# Designing a nanobody against a ParE toxin

The target is the ParE toxin of the type II toxin-antitoxin system parDE from Bacteroidia.

Target sequence: MAYKVILDPAVSHDIEESIEWYNNAQSGLGIKFYRQVGIAIKTLQKNPFGFAIRYKSSRTVLVQKFPFMIHFFVDTEKEIIVVTAILHTSRNPELWGTME

Starting nanobody, numbered sequentially along its chain: QVQLVESGGGLVQAGGSLRLSCAVSGRLSSNYWTGWFRQAPGKEREFVATISSRSGLTLYADSVKGRFTISRDTAKNMVFLQMNSLKIEDTALYYCAVDLNGGIGFLVLPDLLPYWGQGTQVTVSS

Modelled complex:
């Protein structure tokens, strides 16, 4: 396992907001969301090329049990994965390909 | 370089309280999480609690929720773990750690946590 994962600052903010939202909906739900986000990132880290390119070299992975997808790209020269967005699955898909 | 120094461990009777401190030194952005893991002899390292440096959002393991409180003093760059209603099962070496990847390391990816303290021992007696 050689690829480092880097989260854009906006993604870190969105994860925190989502955790707060889920905790307000139900005590203990925020940690479950957070765990599933971590599992999704671990999955893409182990097999980053196992997910199809959608737009502008961007790929997506589902956050299991929650209606969110993680958007990322892989820089093979630097051996890094850049997580560019975490978006609700019901929103406009065209936003998923905006990372450069 | 970031360094973490834990303090406040010790021997305490069941039902008692103890407060752990983690002094964080070095340069960190405003976008990190600080938290606690614990490890009992012969067991795997277990997440305890974490707090976001940006928002102050807290997360707790189910085993400690309602008994432990994580907090921070941003002026002193310190993080605290207040442990109440202690049980024999809380006996462990408690480690402070920092996550630079949006907090995901505390629950799922602890191998990605770049900075760890040396640990402070908490022993709960009957």
């Amino acid at each position: 396992m050689a690829y480092k994962v880097i989260l854009d600052p906006a993604v870190s903010h969105d994860i925190e907001e989502s955790i707060e939202w889920y905790n307000n909906a139900q005590s203990g739900l925020g940690i479950k969301f957070y765990r599933q986000v971590g599992i999704a990132i671990k999955t893409l880290q182990k097999n980053p090329f196992g997910f199809a390119i959608r737009y502008k070299s961007s790929r997506t992975v589902l956050v299991q049990k929650f209606p969110f997808m993680i958007h990322f790209f892989v820089d093979t020269e630097k051996e890094i994965i850049v997580v560019t967005a975490i978006l609700h699955t019901s929103r406009n898909p065209e936003l998923w390909g905006t990372m450069e | 370089q970031v360094q973490l120094v834990e303090s406040g461990g010790g021997l305490v009777q069941a039902g008692g309280s103890l407060r752990l401190s983690c002094a964080v030194s070095g340069r960190l952005s405003s976008n990190y999480w600080t938290g606690w893991f614990r490890q009992a002899p012969g067991k795997e390292r277990e997440f305890v609690a974490t707090i976001s440096s940006r928002s102050g959002l807290t997360l707790y393991a189910d085993s400690v929720k309602g008994r432990f409180t994580i907090s921070r003093d941003t002026a002193k760059n310190m993080v605290f773990l207040q442990m109440n209603s202690l049980k024999i099962e809380d006996t462990a070496l408690y480690y402070c750690a920092v996550d630079l990847n949006g907090g995901i390391g505390f629950l799922v990816l602890p191998d990605l946590l770049p900075y760890w303290g040396q640990g402070t021992q908490v022993t709960v007696s009957s």

All structures and outcomes here are computed predictions, untested by experiment.

## Round 1

What does Gly105→Arg do in the nanobody's CDR3?

Result: Expected binding is about the same, so the starting sequence remains the working design. Glycine only grazes target Tyr34, and arginine adds just a glancing contact with target Val5. The long, charged side chain finds no firm partner.

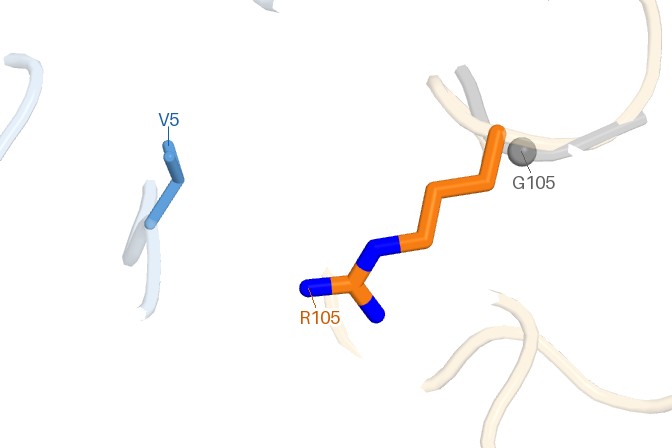
Gly105→Arg near target Val5, with the old residue gray, the new one orange and the target blue. In every panel, a dashed line is a polar contact in that particular model; only those that persist from model to model count as bonds in the text.

## Round 2

Does Leu112→Val, also in CDR3, make a difference?

Result: The variant is expected to bind about as well and is not kept. Neither hydrophobic side chain holds a steady contact with the target. Elsewhere, binder Ile104 gains a backbone hydrogen bond to target Tyr34, without evident benefit.

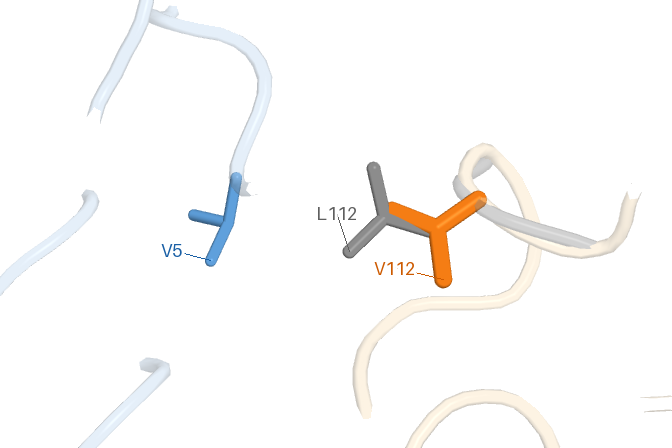
Leu112→Val with target Val5, the old binder overlaid on the new pose.

## Round 3

How does Arg54→Lys in CDR2 fare?

Result: Predicted binding hardly moves, and arginine stays. Arginine lies against target His13 and forms a salt bridge with target Glu16. Lysine retains the positive charge but trades these contacts for a hydrogen bond to His13.

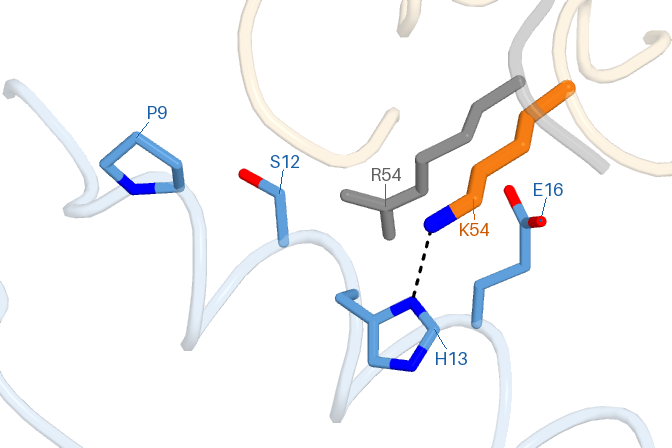
Arg54→Lys beside target Pro9, Ser12, His13 and Glu16.

## Round 4

What about Arg54→Asn at the same site?

Result: This is expected to be neither a stronger nor a weaker binder, and it is set aside. The short, neutral asparagine loses the contact with target His13 and only brushes Glu16, while binder Ile104 gains a backbone hydrogen bond to target Tyr34. The salt bridge from position 54 appears dispensable.

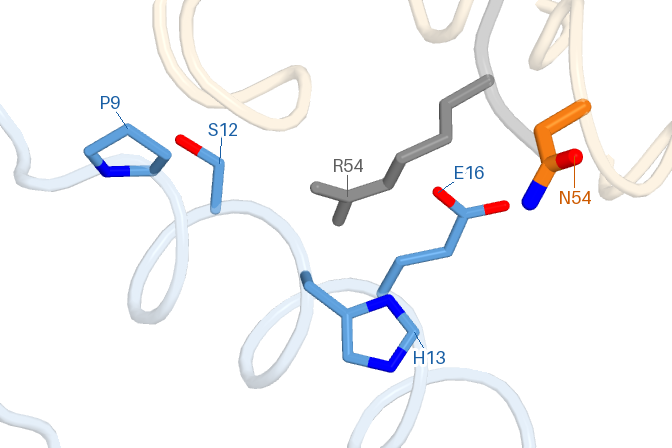
Arg54→Asn beside target Pro9, Ser12, His13 and Glu16.

## Round 5

What follows from combining Phe106→Tyr, Asp111→Leu and Leu112→Asp in CDR3?

Result: A stronger binder is expected, and all three substitutions enter the working design. Where leucine had no lasting contact, the negative Asp112 forms a salt bridge with target Lys42. Position 106 still only skims target Tyr34, and position 111 remains disengaged. Binder Asn31 also gains a hydrogen bond to target Ser12, and binder Ile104 meets target Leu7. The charge pair is a plausible contributor, but this round cannot apportion credit.

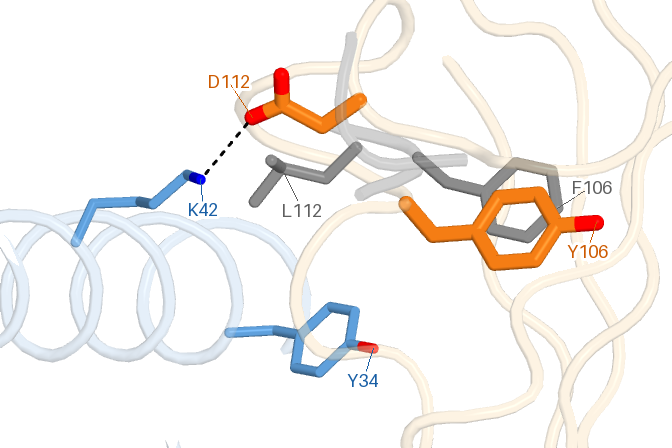
Leu112→Asp and Phe106→Tyr with target Tyr34 and Lys42, the old binder overlaid on the new pose.

## Round 6

How does the design respond to Pro110→Gly in CDR3?

Result: It is expected to be a much stronger binder, and glycine is carried forward. Neither residue steadily touches the target, but other contacts change. Binder Trp33 now rests on target Tyr34, the backbone of binder Gly105 hydrogen-bonds to that tyrosine, and binder Tyr106 settles on target Gly38. In exchange, binder Arg54 loses a hydrogen bond to target His13, and binder Leu107 and Val108 leave target Tyr34 and Gly38, respectively. Replacing rigid proline with flexible glycine may let the loop fit the target helix better.

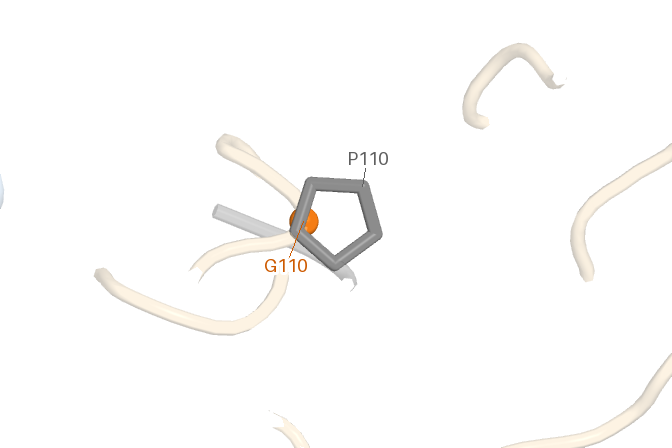
Pro110→Gly, with no target residue near enough to show.

## Round 7

What is the effect of Ser55→Pro in CDR2?

Result: The prediction is a much weaker binder, so serine stays. Its hydroxyl hydrogen-bonds to target Glu16, whereas the proline variant cannot be placed reliably on the target. Proline lacks the hydroxyl and restricts the backbone, and either change could be responsible.

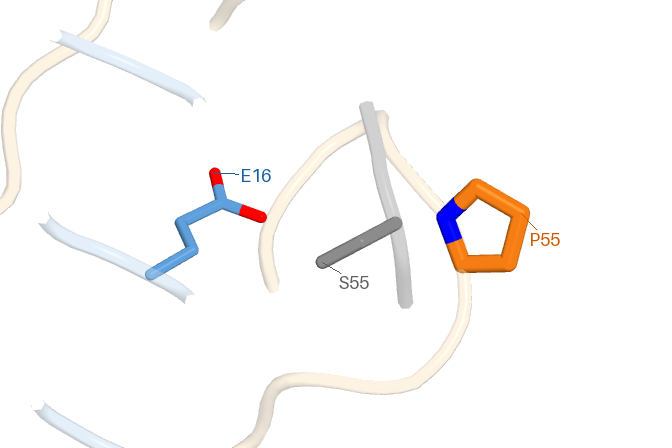
Ser55→Pro near target Glu16, the variant overlaid on the earlier design's pose.

## Round 8

What happens with Asp112→Arg in CDR3?

Result: Binding is expected to be far weaker, and the substitution is dropped. The salt bridge to target Lys42 disappears, arginine finds no steady partner, and binder Val108 loses contact with target Ile31. A positive side chain probably suits the neighborhood of that lysine poorly.

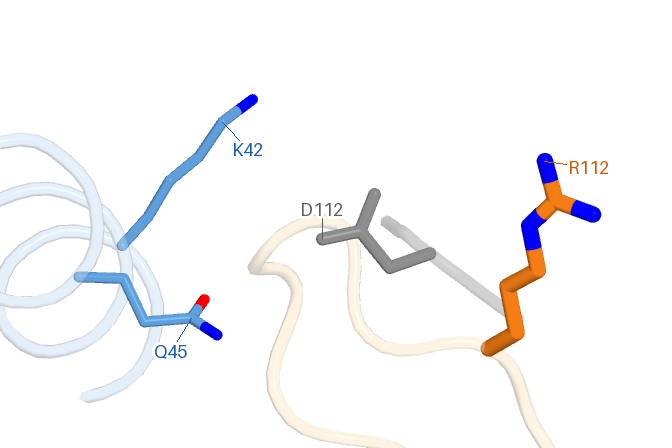
Asp112→Arg with target Lys42 and Gln45.

## Round 9

How does Trp33→Tyr in CDR1 compare with the working design?

Result: The variant is expected to be a much weaker binder and is discarded. Tryptophan lies against target Glu16 and Tyr34 and hydrogen-bonds to the latter. Tyrosine directs both its packing and its hydrogen bond to Glu16 alone. Binder Arg54 also loses its salt bridge, and binder Tyr106 a hydrogen bond to the backbone of target Lys42. The larger indole ring may be needed to span Glu16 and Tyr34.

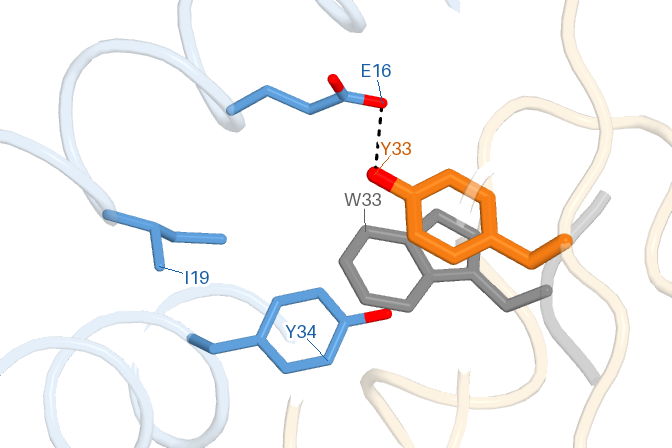
Trp33→Tyr among target Glu16, Ile19 and Tyr34.

## Round 10

What does Asp112→Val do in CDR3?

Result: A far weaker binder is expected, so aspartate remains. Valine cannot pair with target Lys42. Binder Asn31 also loses its bond to target Ser12, and binder Tyr106 comes off target Gly38 and Ile41. Since a neutral residue fares badly too, repulsion is unlikely to be the whole explanation for round 8.

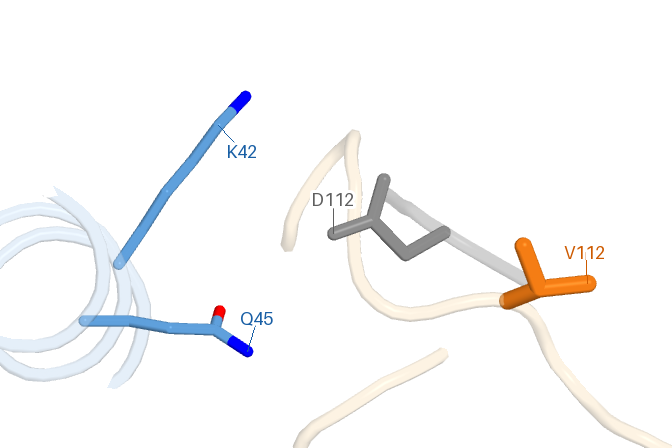
Asp112→Val with target Lys42 and Gln45.

## Round 11

What comes of Asn31→Ser in CDR1 together with Arg54→Lys and Leu59→Phe in CDR2?

Result: Together they give what is expected to be a much weaker binder, and none is kept. Ser31 lacks asparagine's hydrogen bond to target Ser12, Lys54 swaps the salt bridge for a hydrogen bond to target His13, and Phe59 keeps target Ile31 and Tyr34 but loses Ile19. The pose shifts, bringing some new contacts but separating binder Trp33 from target Tyr34. Lys54 was tolerated earlier, which casts suspicion on the other two substitutions without distinguishing them.

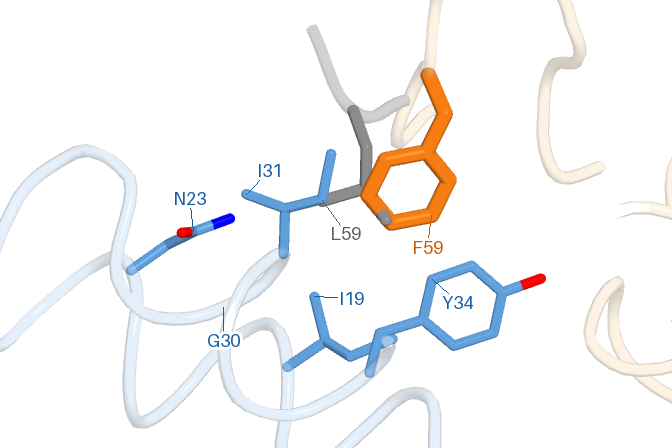
Leu59→Phe among target Ile19, Asn23, Gly30, Ile31 and Tyr34.

## Round 12

How does Arg54→Asn in CDR2 fare alongside Ile104→Tyr and Leu109→Met in CDR3?

Result: This variant is expected to be a weaker binder, leaving the working design unchanged. Asn54 again only brushes target Glu16. Tyr104 keeps isoleucine's contacts with target Leu7 and Ile41 and adds Val5, but Met109 gives up leucine's hold on target Arg35, Gly38 and Ile39. Binder Tyr106 loses contacts too. Looser packing along that helix may be the cost, though no substitution is isolated.

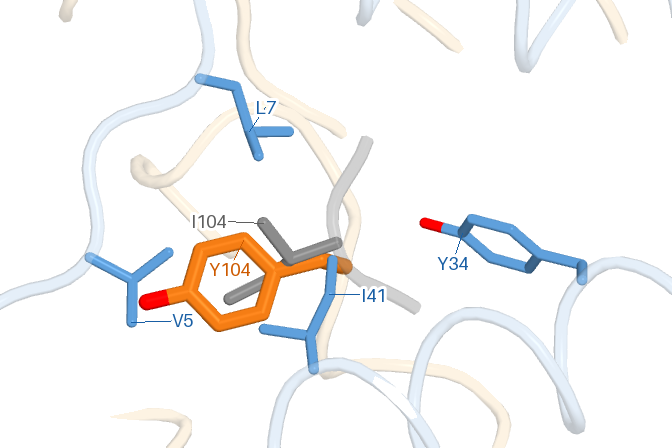
Ile104→Tyr among target Val5, Leu7, Tyr34 and Ile41.

## Round 13

What does Arg54→Tyr do in CDR2?

Result: The variant is expected to be a stronger binder and becomes the working design. Tyrosine gives up the salt bridge and lies against both target His13 and Glu16. Binder Asn31 gains a hydrogen bond to Glu16, and binder Ile104 reaches target Val5. Because lysine and asparagine alone changed little, ring packing seems more useful here than positive charge.

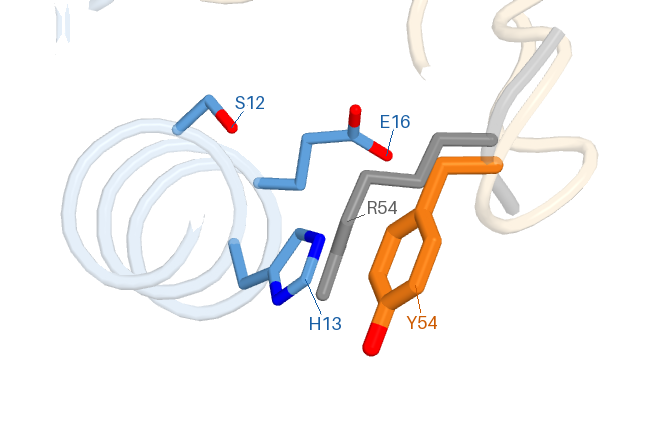
Arg54→Tyr beside target Ser12, His13 and Glu16.

## Round 14

How does Ile104→Arg in CDR3 affect binding?

Result: A weaker binder is expected, and isoleucine stays. Both residues contact target Val5, Leu7 and Ile41, though with arginine, binder Asn31 loses its bond to target Glu16. The likely difficulty is placing a charge against a hydrophobic patch that offers it no compensation.

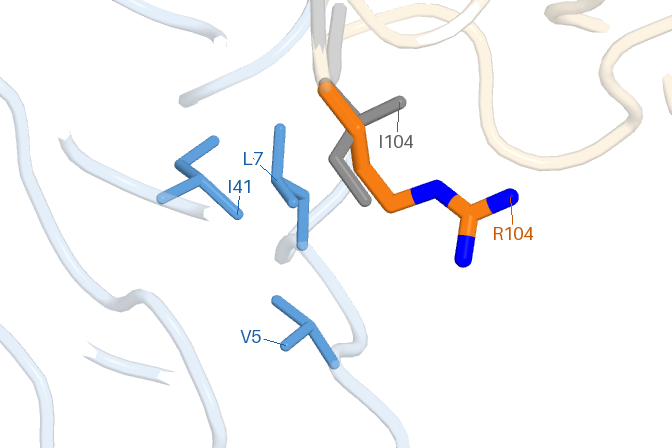
Ile104→Arg against target Val5, Leu7 and Ile41.

## Round 15

What is the outcome of Gly105→Pro in CDR3?

Result: Predicted binding is much weaker, so glycine is retained. Proline presses against target Tyr34, Val37 and Gly38, but glycine's backbone hydrogen bond to Tyr34 is gone. Binder Asn31 and Asn101 also lose their hydrogen bonds to the target, although binder Gly102 gains one to target Ser12. Arginine was tolerated here in the starting design, so proline's rigid backbone and missing amide hydrogen may matter more than its bulk.

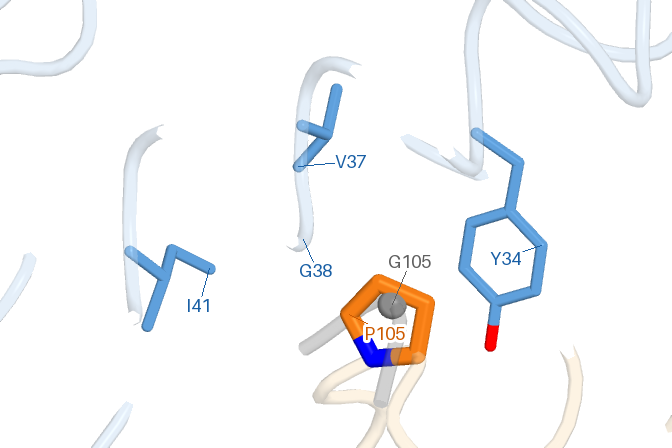
Gly105→Pro beside target Tyr34, Val37, Gly38 and Ile41.

## Round 16

What happens when Asp112→Leu restores the starting residue at this CDR3 site?

Result: The reversal is expected to make a much weaker binder and is not adopted. The salt bridge to target Lys42 vanishes. Binder Ile104, Gly105 and Tyr106 lose contacts with target Val5, Tyr34 and Gly38, respectively, while binder Asn101 and Leu107 gain others. This isolates one substitution from round 5 and suggests that aspartate helps anchor the whole loop.

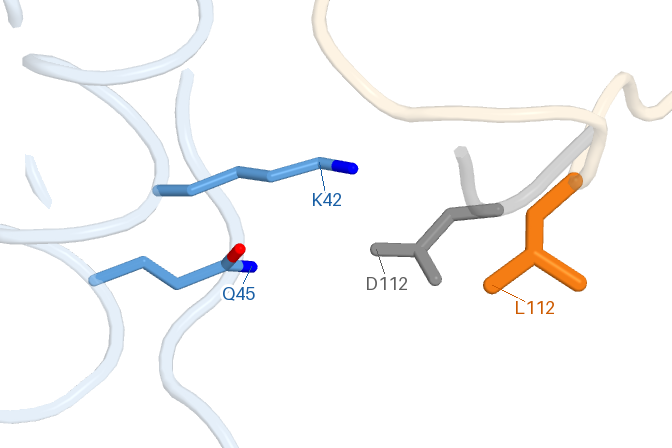
Asp112→Leu with target Lys42 and Gln45.

## Round 17

What do Thr58→Leu in CDR2 and Asn101→Glu and Asp112→Glu in CDR3 do together?

Result: Expected binding falls sharply, and all three are dropped. Leu58 loses threonine's faint contact with target Asn23. Glu101 only grazes target Leu7, where asparagine hydrogen-bonded to the backbone of target Val5. Glu112 keeps the negative charge yet makes no salt bridge with target Lys42. Side-chain length may therefore matter at 112, but the accompanying substitutions leave that uncertain.

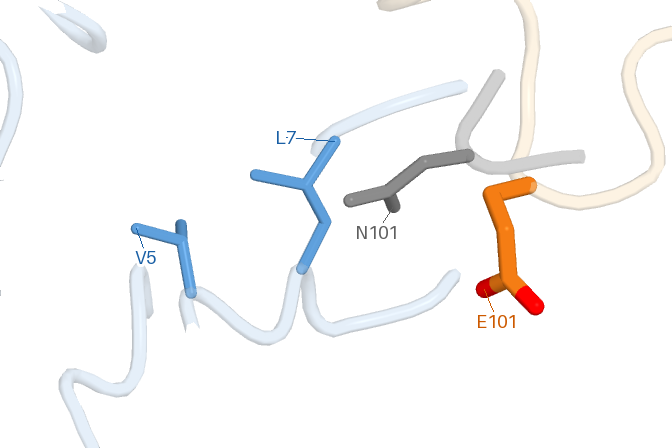
Asn101→Glu near target Val5 and Leu7.

## Round 18

How does the CDR3 combination Asn101→Phe, Tyr106→Leu and Asp112→Thr fare?

Result: It is expected to be a far weaker binder, and the working design stands. None of the new residues steadily engages the target. Position 101 loses its bond to target Val5, and 112 its salt bridge. Position 106 loses its packing against target Gly38, Ile41 and Lys42 and its hydrogen bond to Gln45. New contacts elsewhere in the loop apparently do not compensate, and each substitution's share is unknown.

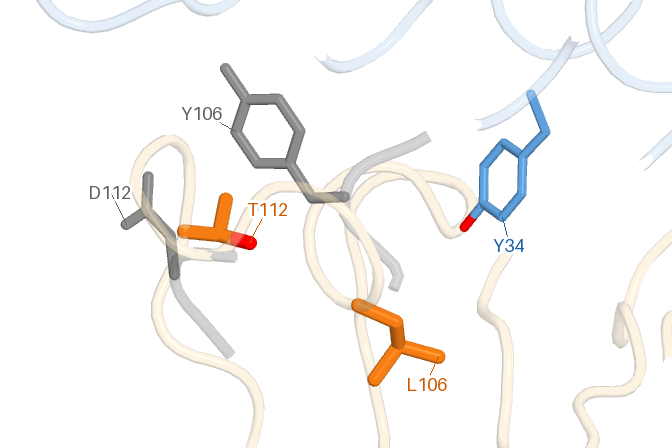
Tyr106→Leu and Asp112→Thr with target Tyr34, the old binder overlaid on the new pose.

## Round 19

What is the effect of Trp33→Leu in CDR1?

Result: A much weaker binder is expected, so tryptophan stays. Leucine maintains contact with neither target Glu16 nor Tyr34. Binder Asn31 loses its bonds to target Ser12 and Glu16, and binder Tyr54 comes off Glu16. With tyrosine also faring poorly, the site seems to depend on tryptophan's size and shape.

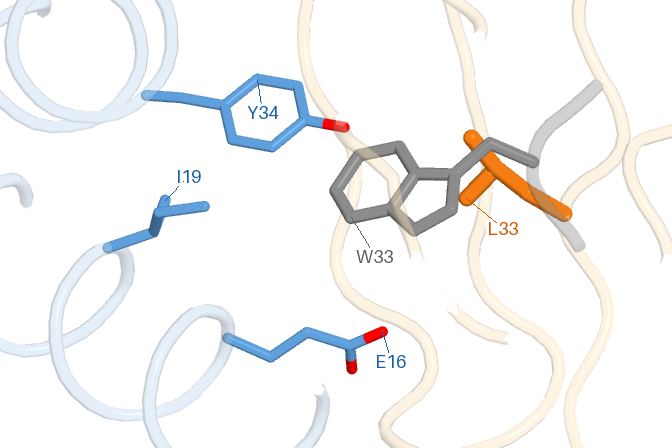
Trp33→Leu among target Glu16, Ile19 and Tyr34.

## The final design

The best design is that of round 13, carrying Arg54→Tyr, Phe106→Tyr, Pro110→Gly, Asp111→Leu and Leu112→Asp. It is expected to be a much stronger binder than the starting nanobody, and its interface is modelled with confidence.

Final sequence: QVQLVESGGGLVQAGGSLRLSCAVSGRLSSNYWTGWFRQAPGKEREFVATISSYSGLTLYADSVKGRFTISRDTAKNMVFLQMNSLKIEDTALYYCAVDLNGGIGYLVLGLDLPYWGQGTQVTVSS

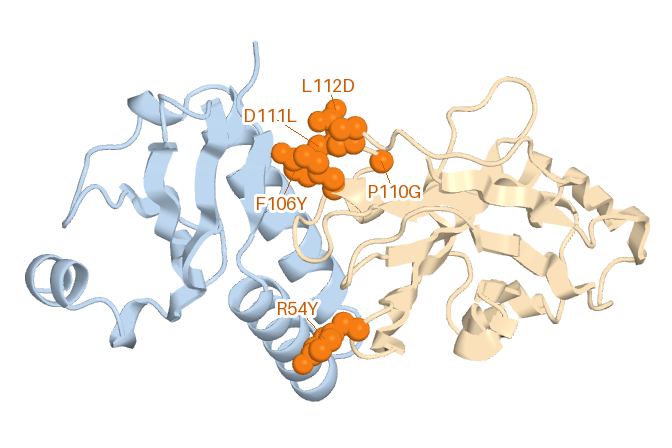
The final complex, with the target pale blue, the binder pale orange and the side chains that differ from the start as orange spheres.

## What this target wants from a binder

Around target Glu16, the predictions favor hydrogen-bond donors and aromatic rings. Binder Asn31, Ser52 and Ser55 supply the bonds, Tyr54 covers target His13 and Glu16, and Trp33 reaches across to target Tyr34. Binder Leu57 and Leu59 add hydrophobic contact with target Ile19.

In CDR3, they favor hydrophobic side chains with a few well-placed polar groups. Binder Ile104 fits the patch of target Val5, Leu7 and Ile41, while binder Tyr106, Val108, Leu109 and Leu111 line the target helix from Ile31 to Gln45. Binder Asn101 bonds to the backbone of target Val5, and the backbones of binder Gly103 and Gly105 bond to target Tyr34. The clearest preferences in this loop are aspartate at 112, paired with target Lys42, and glycine over proline at 110, which probably acts through loop shape.

The predictions argue against proline at binder positions 55, 105 and 110, a smaller side chain at 33, arginine at 104, and every replacement tried for Asp112.